# Nanobody substitutions against UPF0235 protein FFONT_0032

Target, UPF0235 protein FFONT_0032 from Fervidicoccus (possibly one domain of it): MPGKNGVAKSSIQIGNGFVDLIIYVKPKSKDTGIISERGELIFHSTQPPERGKVNASLIKFLSKLTGISSNKIEINRGEKDRVKTVRIYCDDPEKIVGLFAEYLSRE

Starting nanobody: QVQLAETGGGLVQPGGARTLSCAASESIPSFFLLGWYRQAPGKPRELVAEITQKGHTKYGDSLKGRFTISRDNAANTVNLQMNNLAPEDTALYYCNAWGVRNLQQLDYWGQGTQVTVSS

In silico complex, binder last:
Amino acid sequence: MPGKNGVAKSSIQIGNGFVDLIIYVKPKSKDTGIISERGELIFHSTQPPERGKVNASLIKFLSKLTGISSNKIEINRGEKDRVKTVRIYCDDPEKIVGLFAEYLSRE
Amino acid sequence: QVQLAETGGGLVQPGGARTLSCAASESIPSFFLLGWYRQAPGKPRELVAEITQKGHTKYGDSLKGRFTISRDNAANTVNLQMNNLAPEDTALYYCNAWGVRNLQQLDYWGQGTQVTVSS
Repeated sequence: MPGKNGVAKSSIQIGNGFVDLIIYVKPKSKDTGIISERGELIFHSTQPPERGKVNASLIKFLSKLTGISSNKIEINRGEKDRVKTVRIYCDDPEKIVGLFAEYLSRE
Repeated sequence: QVQLAETGGGLVQPGGARTLSCAASESIPSFFLLGWYRQAPGKPRELVAEITQKGHTKYGDSLKGRFTISRDNAANTVNLQMNNLAPEDTALYYCNAWGVRNLQQLDYWGQGTQVTVSS
């Protein structure tokens, strides 16, 4: 059984003016949130699997978590619907990564 | 380049306690995520504990209640208090500091300190 892992560092990338996330999506969940498990970020959503609804839920969640306006959060659409690449445009990537660390390291 | 140095390892009796300390060679930004990991021979490295700038903590599932992580930003250290040690806690314990600085993701690791719980 894999042990509990720390923050999924490899799923968080930074650049000048942005933070990118690689995130797995699980629709039809009991609640909405992000967990870090086995080096992966997993977004649980109460929304059904229809693409528009889960994507909107993810953008809204990230906007609330980071304080970044929703229009600065983009989701890459690929052949693998359960895996998303998300770009968050921001002035201070260090702060945004810190907010994720605070959120993901809660018990 | 930050260097992390662990101290406090050694041989301990079952049921015993031990405090591990990790010192950084220079100041680490307080917003970095600090933590302890461990690896027993033949097993994957696993999270023991991590602590954020605001003091939020996360522990390995089997370790909550026995282990306590703390950080002292003024002293530039992170500590791990381990209680009620058992043979399964025998491992090489690593200090870790992770964060972003100057648009770089930085992931610092110590060389580790051995904790051996006698059977």

Residues are numbered sequentially along each chain, without an antibody numbering scheme. All structures and binding effects here were model predictions, and experiments might show otherwise.

In the starting complex, the binder's CDR2 lay against target Glu102, Ser105 and Arg106, on a helix near the C terminus. CDR3 covered target Glu94 and Val97 on that helix, the strand carrying Ile12 and Ile14, and Lys9. CDR1 and the framework met the target's N-terminal loop. Each variant was built from, and compared with, the parent sequence, meaning the best design up to that point.

## L33I and N102G

Incorporating L33I and N102G was predicted to reduce affinity sharply. Binder Leu33 in CDR1 had rested on target Val7, and the backbone of Asn102 in CDR3 had hydrogen-bonded to target Glu94. The variant could not be placed reliably on the target, so the effects of branching at 33 and flexibility at 102 could not be separated.

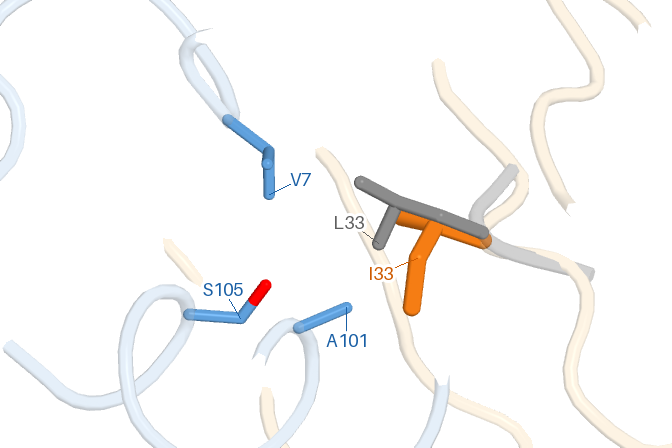
L33I near target Val7, Ala101 and Ser105, with the old side chain gray, the new one orange and target residues blue. Throughout, dashed lines are the polar contacts of just the one model drawn; the text counts only contacts that most of the models share.

## T52S and K54Q

Modeling suggested that, with T52S and K54Q, the binder lost much of its affinity. Both CDR2 positions had contacted target Glu102, and no dependable complex emerged. Serine kept a hydroxyl, whereas glutamine removed a positive charge beside that glutamate, a possible but untested cause.

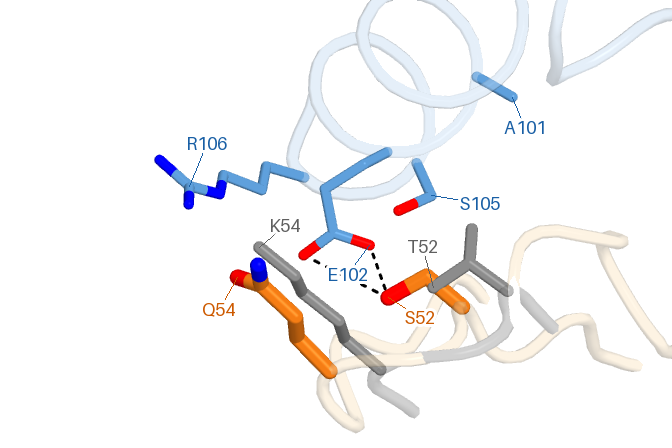
T52S and K54Q near target Ala101, Glu102, Ser105 and Arg106.

## K58N and N102G

The computed verdict on K58N with N102G was strongly destabilizing for binding. Binder Lys58 in CDR2 had lain along target Ser105 and Glu107. Asparagine is shorter and uncharged, but the binding arrangement was too uncertain to show what either substitution did.

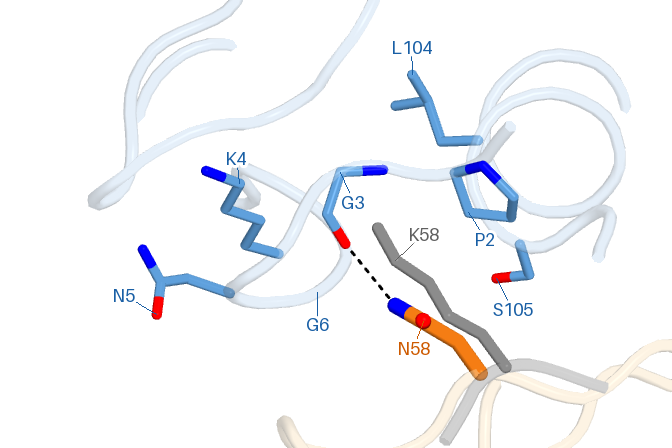
K58N near target Pro2 through Gly6, Leu104 and Ser105.

## R101K and N102G

Predicted binding after R101K and N102G was stronger, and this variant became the parent sequence. Lys101 in CDR3 only grazed target Glu94, as arginine had, and Gly102 kept the backbone hydrogen bond to it. The contacts did not explain the gain, though glycine may have eased the loop's turn. The result cast suspicion on L33I and K58N in the earlier pairings.

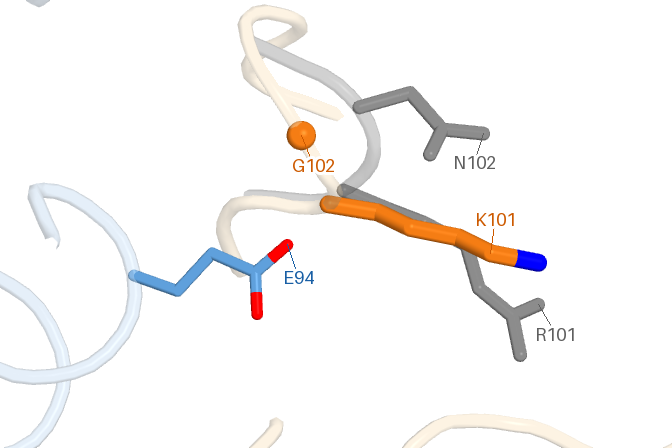
R101K and N102G near target Glu94.

## T57A and L103V

Incorporating T57A and L103V was expected to lower affinity. Binder position 57 in CDR2 remained marginal to the interface, while the shorter Val103 in CDR3 met target Gly15 instead of Asn16. Binder Glu50, Lys58 and Trp98 also lost packing, suggesting a looser fit overall.

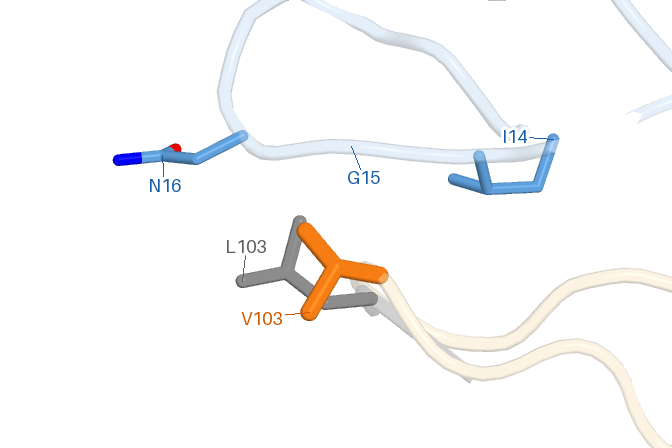
L103V near target Ile14, Gly15 and Asn16.

## Q104G

Modeling suggested that Q104G cost the binder a great deal of affinity. This CDR3 position only brushed target Ile14 before and after, so direct contacts offered no explanation. A glycine here may have left the loop too mobile.

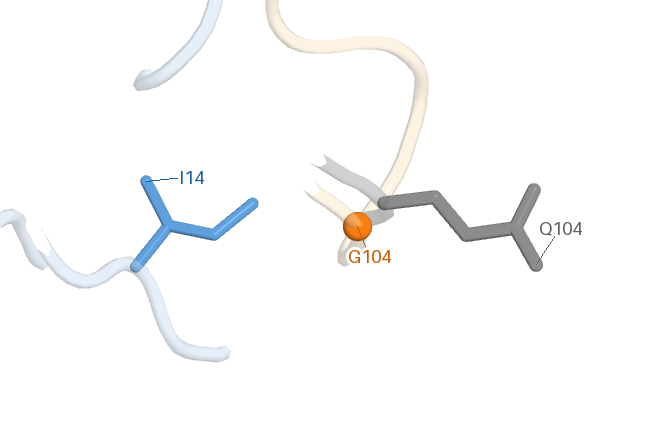
Q104G near target Ile14.

## T52R and T57V

T52R with T57V was predicted to be highly destabilizing for binding. Binder Thr52 had hydrogen-bonded to target Glu102, while Thr57 had hardly reached the target. Arginine could in principle pair with the glutamate, but no credible complex formed, perhaps because it was too long for the space.

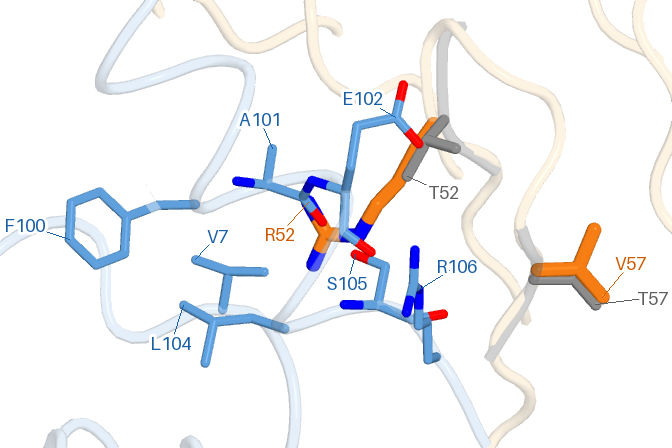
T52R and T57V, with the variant laid onto the earlier design's pose, near target Val7, Ala101, Glu102 and Ser105.

## T52Y and Q105H

Modeled binding after T52Y and Q105H was much weaker, and the binder's placement was again uncertain. Tyrosine put a large ring where Thr52 had met target Glu102. Histidine replaced the CDR3 glutamine that had hydrogen-bonded to the backbone of target Ile12. Either crowding or the loss of that bond could have been responsible.

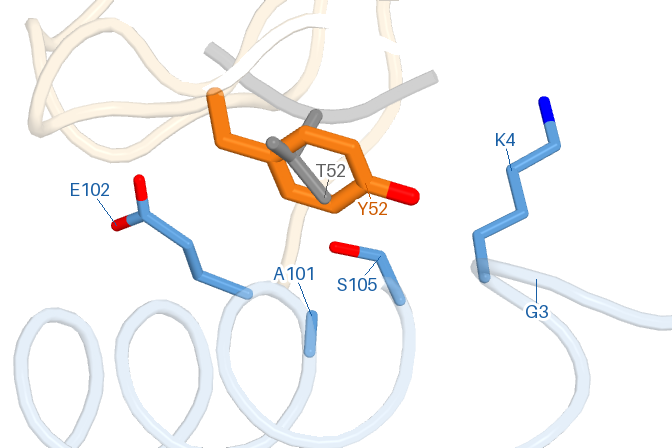
T52Y near target Gly3, Lys4, Ala101, Glu102 and Ser105.

## Y59L and D107N

Incorporating Y59L and D107N was predicted to reduce affinity. Position 59 in CDR2 lost its backbone hydrogen bond to target Glu107, and neutralizing binder Asp107 in CDR3 removed a salt bridge to target Lys9. New hydrogen bonds from binder Tyr37, Glu50 and Asp61 to the target's N-terminal region apparently did not compensate.

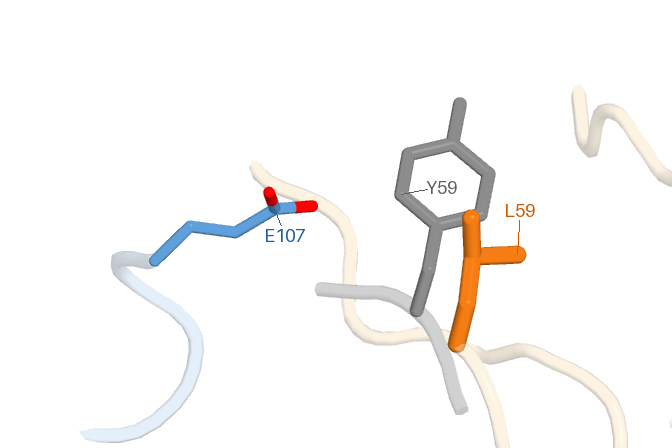
Y59L near target Glu107.

## L103W

Modeling suggested that, upon L103W, the binder gained affinity, and the substitution was carried forward. Leu103 had touched only target Asn16, whereas tryptophan spread across target Ile14, Gly17, Phe18, Cys90, Asp91 and Pro93. Binder Val100 also reached target Pro93. The broad indole ring probably covered a largely nonpolar patch that leucine and valine were too small to span.

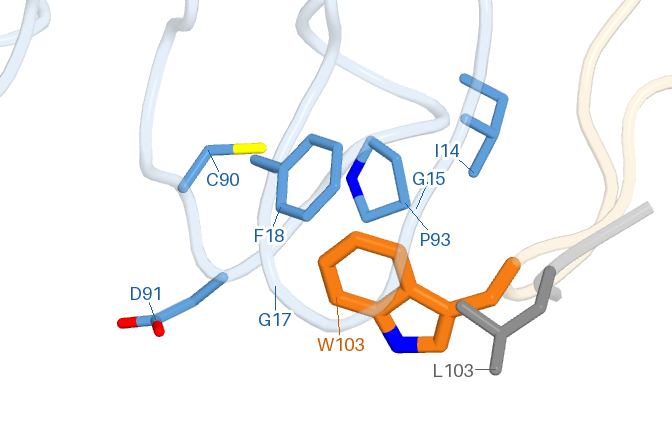
L103W near target Ile14, Gly17, Phe18, Cys90, Asp91 and Pro93.

## N96S and G102P

The computed verdict on N96S with G102P was strongly destabilizing for binding. In CDR3, the shorter Ser96 lost asparagine's hydrogen bond to target Lys9. Pro102, which has no backbone NH to donate, lost the bond to target Glu94 and lay against Ile14 and Gly15 instead. Binder Trp103 and Gln105 found new bonds to the target backbone, suggesting that the loop had shifted.

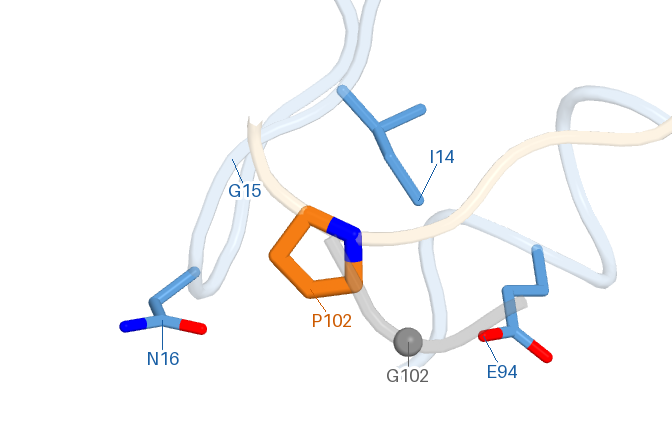
G102P, with the old binder laid onto the new pose, near target Ile14, Gly15, Asn16 and Glu94.

## P29S and T52S

Predicted binding after P29S and T52S was stronger, and both entered the parent sequence. Position 29 in CDR1 had no lasting target contact in either form. Ser52 kept the hydrogen bond to target Glu102 with less packing. Binder Phe31 left target Glu94, while Phe32 settled onto target Glu94, Val97 and Gly98. Removing the proline may have let CDR1 rearrange, although neither substitution was tested alone.

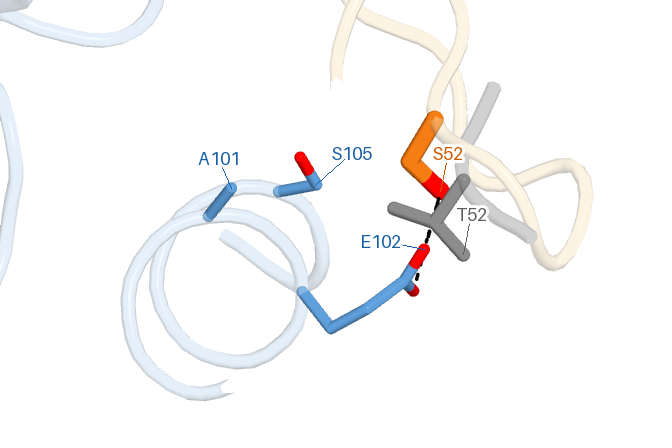
T52S near target Ala101, Glu102 and Ser105.

## L33V and G102V

Incorporating L33V and G102V was expected to reduce affinity greatly. Binder Leu33 had by then reached both target Val7 and Lys9, but valine reached only Val7. Val102 gave up the backbone bond to target Glu94 and met Gly15 instead. Binder Glu50 also lost its salt bridge to target Lys9, so the disturbance spread beyond the substituted positions.

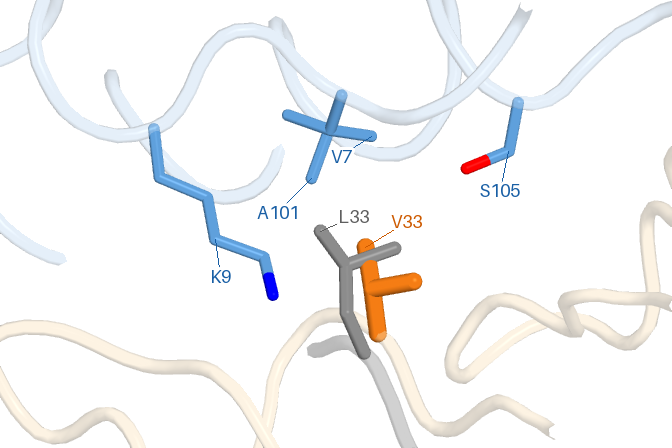
L33V near target Val7, Lys9, Ala101 and Ser105.

## K58Y and V100T

Modeling suggested that K58Y and V100T caused a large loss of affinity and left no reliable binding arrangement. Binder Lys58 had fitted against target Gly6 and Ser105 and hydrogen-bonded to the Leu104 backbone, a role a rigid ring might not fill. In CDR3, threonine introduced a hydroxyl where Val100 had nestled against target Ile14, Glu94 and Val97, possibly at a cost in desolvation.

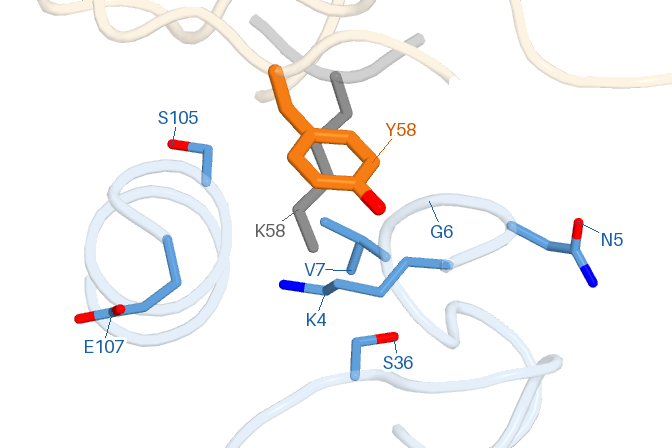
K58Y near target Lys4 through Val7, Ser105 and Glu107.

## F32W and V100K

F32W with V100K was predicted to be highly destabilizing for binding. Trp32 kept phenylalanine's contacts, added target Ile14 and hydrogen-bonded to the Glu94 backbone. Lys100 formed a salt bridge with target Glu94 but abandoned Ile14 and Val97, and binder Glu50 lost its bridge to target Lys9. The new polar contacts seemingly could not make up for these losses.

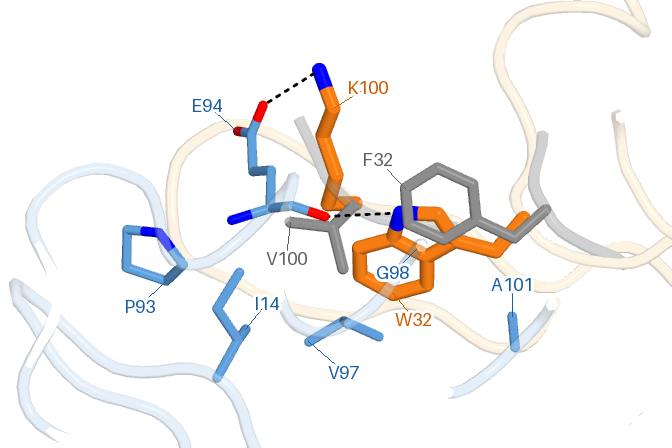
F32W and V100K near target Ile14, Pro93, Glu94, Val97 and Gly98.

## G102N

Modeled binding after G102N, which restored the original residue, was much weaker. The backbone bond to target Glu94 survived, but binder Trp103 slipped from target Ile14 and Gly17 toward Asn16, and Phe32 lost target Glu94. Glycine therefore mattered in this parent sequence, probably by allowing a backbone shape that seated the neighboring tryptophan.

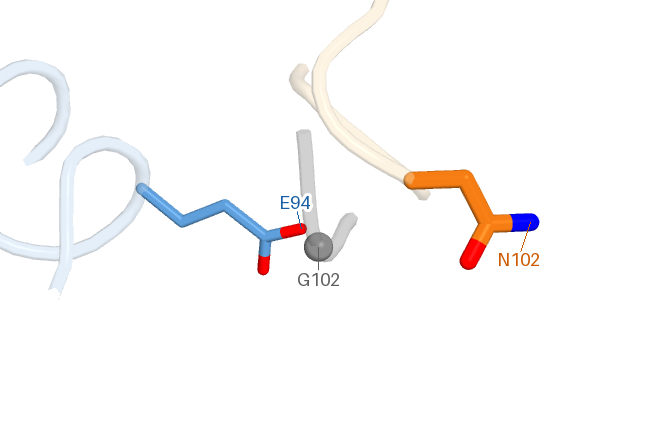
G102N near target Glu94.

## E50D and N96S

Incorporating E50D and N96S was predicted to reduce affinity sharply. Binder Glu50 in CDR2 had formed a salt bridge with target Lys9 and engaged Val7 through packing and a bond to its backbone. Asn96 had also bonded to target Lys9. Both shorter replacements scarcely reached the target, and binder Leu33 and Tyr37 lost hold of Lys9 too.

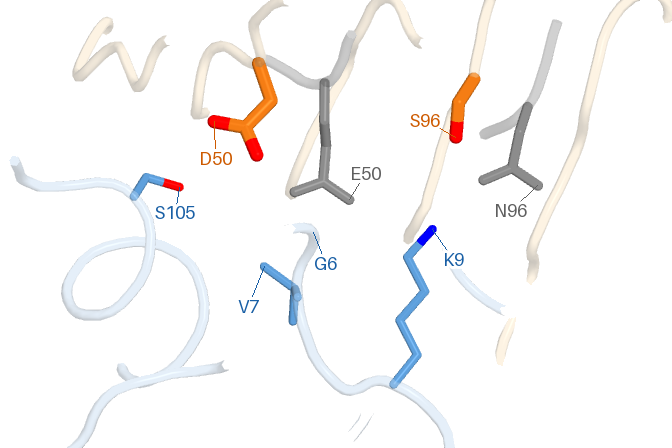
E50D and N96S near target Gly6, Val7, Lys9 and Ser105.

## F32L and K58P

Modeling suggested that, upon F32L and K58P, the binder lost affinity. Leu32 stayed on target Val97 and Gly98 but no longer reached Glu94. Pro58 kept only target Ser105, losing Gly6 and the bond to the Leu104 backbone. Both replacements covered less of the target, which may have accounted for the decline.

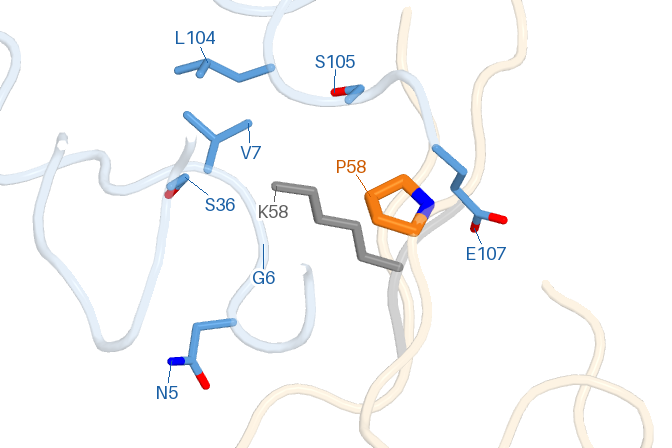
K58P near target Asn5, Gly6, Val7, Leu104, Ser105 and Glu107.

## E50D

The computed verdict on E50D alone was strongly destabilizing for binding. Aspartate kept the charge but lost the salt bridge to target Lys9 and the bond to the Val7 backbone. Binder Leu33 and Tyr37 again let go of Lys9. Shortening this side chain by one methylene thus sufficed without N96S, suggesting that glutamate's reach organized the surrounding contacts.

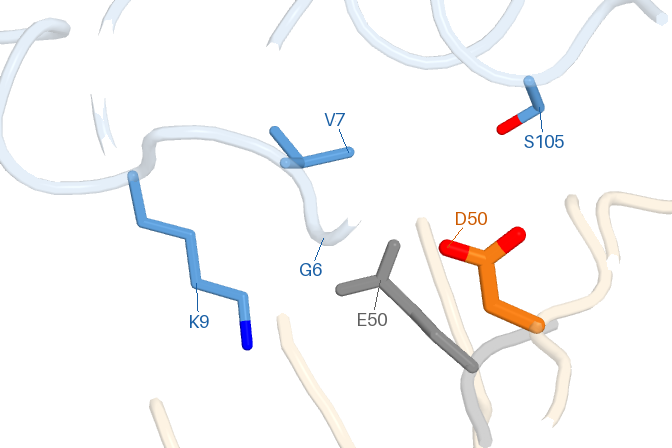
E50D near target Gly6, Val7, Lys9 and Ser105.

## The resulting design

The best design carried P29S, T52S, R101K, N102G and L103W. It was predicted to bind far better than the starting nanobody, and its interface was modeled with confidence.

Final nanobody: QVQLAETGGGLVQPGGARTLSCAASESISSFFLLGWYRQAPGKPRELVAEISQKGHTKYGDSLKGRFTISRDNAANTVNLQMNNLAPEDTALYYCNAWGVKGWQQLDYWGQGTQVTVSS

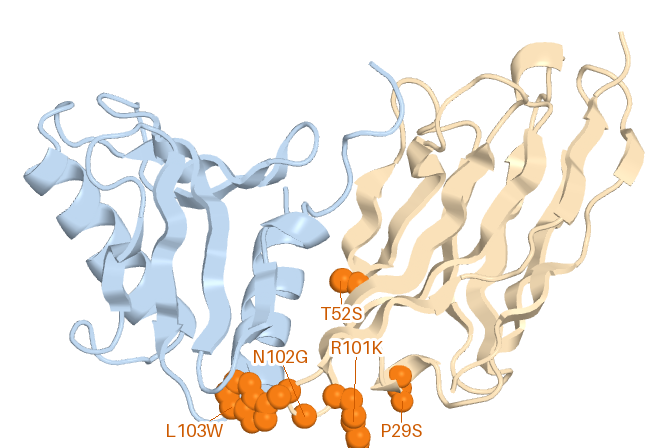
The whole final complex, with the target pale blue, the binder pale orange and side chains that differ from the start as orange spheres.

## What the target wants from a binder

The predictions favored a large aromatic residue at binder position 103, covering the target patch around Ile14, Phe18 and Pro93. Beside it they favored Gly102, with its backbone bonded to target Glu94. Nonpolar Phe32, Trp98 and Val100 gathered around target Val97.

Around target Lys9, the models favored an acid with the reach of binder Glu50, accompanied by hydrogen bonds from Tyr37 and Asn96 and packing from Leu33. At target Glu102 they favored a small hydroxyl side chain at binder position 52, flanked by Lys54 and His56. The long, flexible binder Lys58 linked the target's helix to its N-terminal loop.

The clearest substitutions to avoid, each tested alone, were E50D, Q104G and a return to asparagine at 102. Bulky residues at 52, polar ones at 100, beta-branched ones at 33, proline or valine at 102, serine at 96 and replacements for Lys58 also fared poorly in the predictions, though only in pairs, so their individual effects remained uncertain.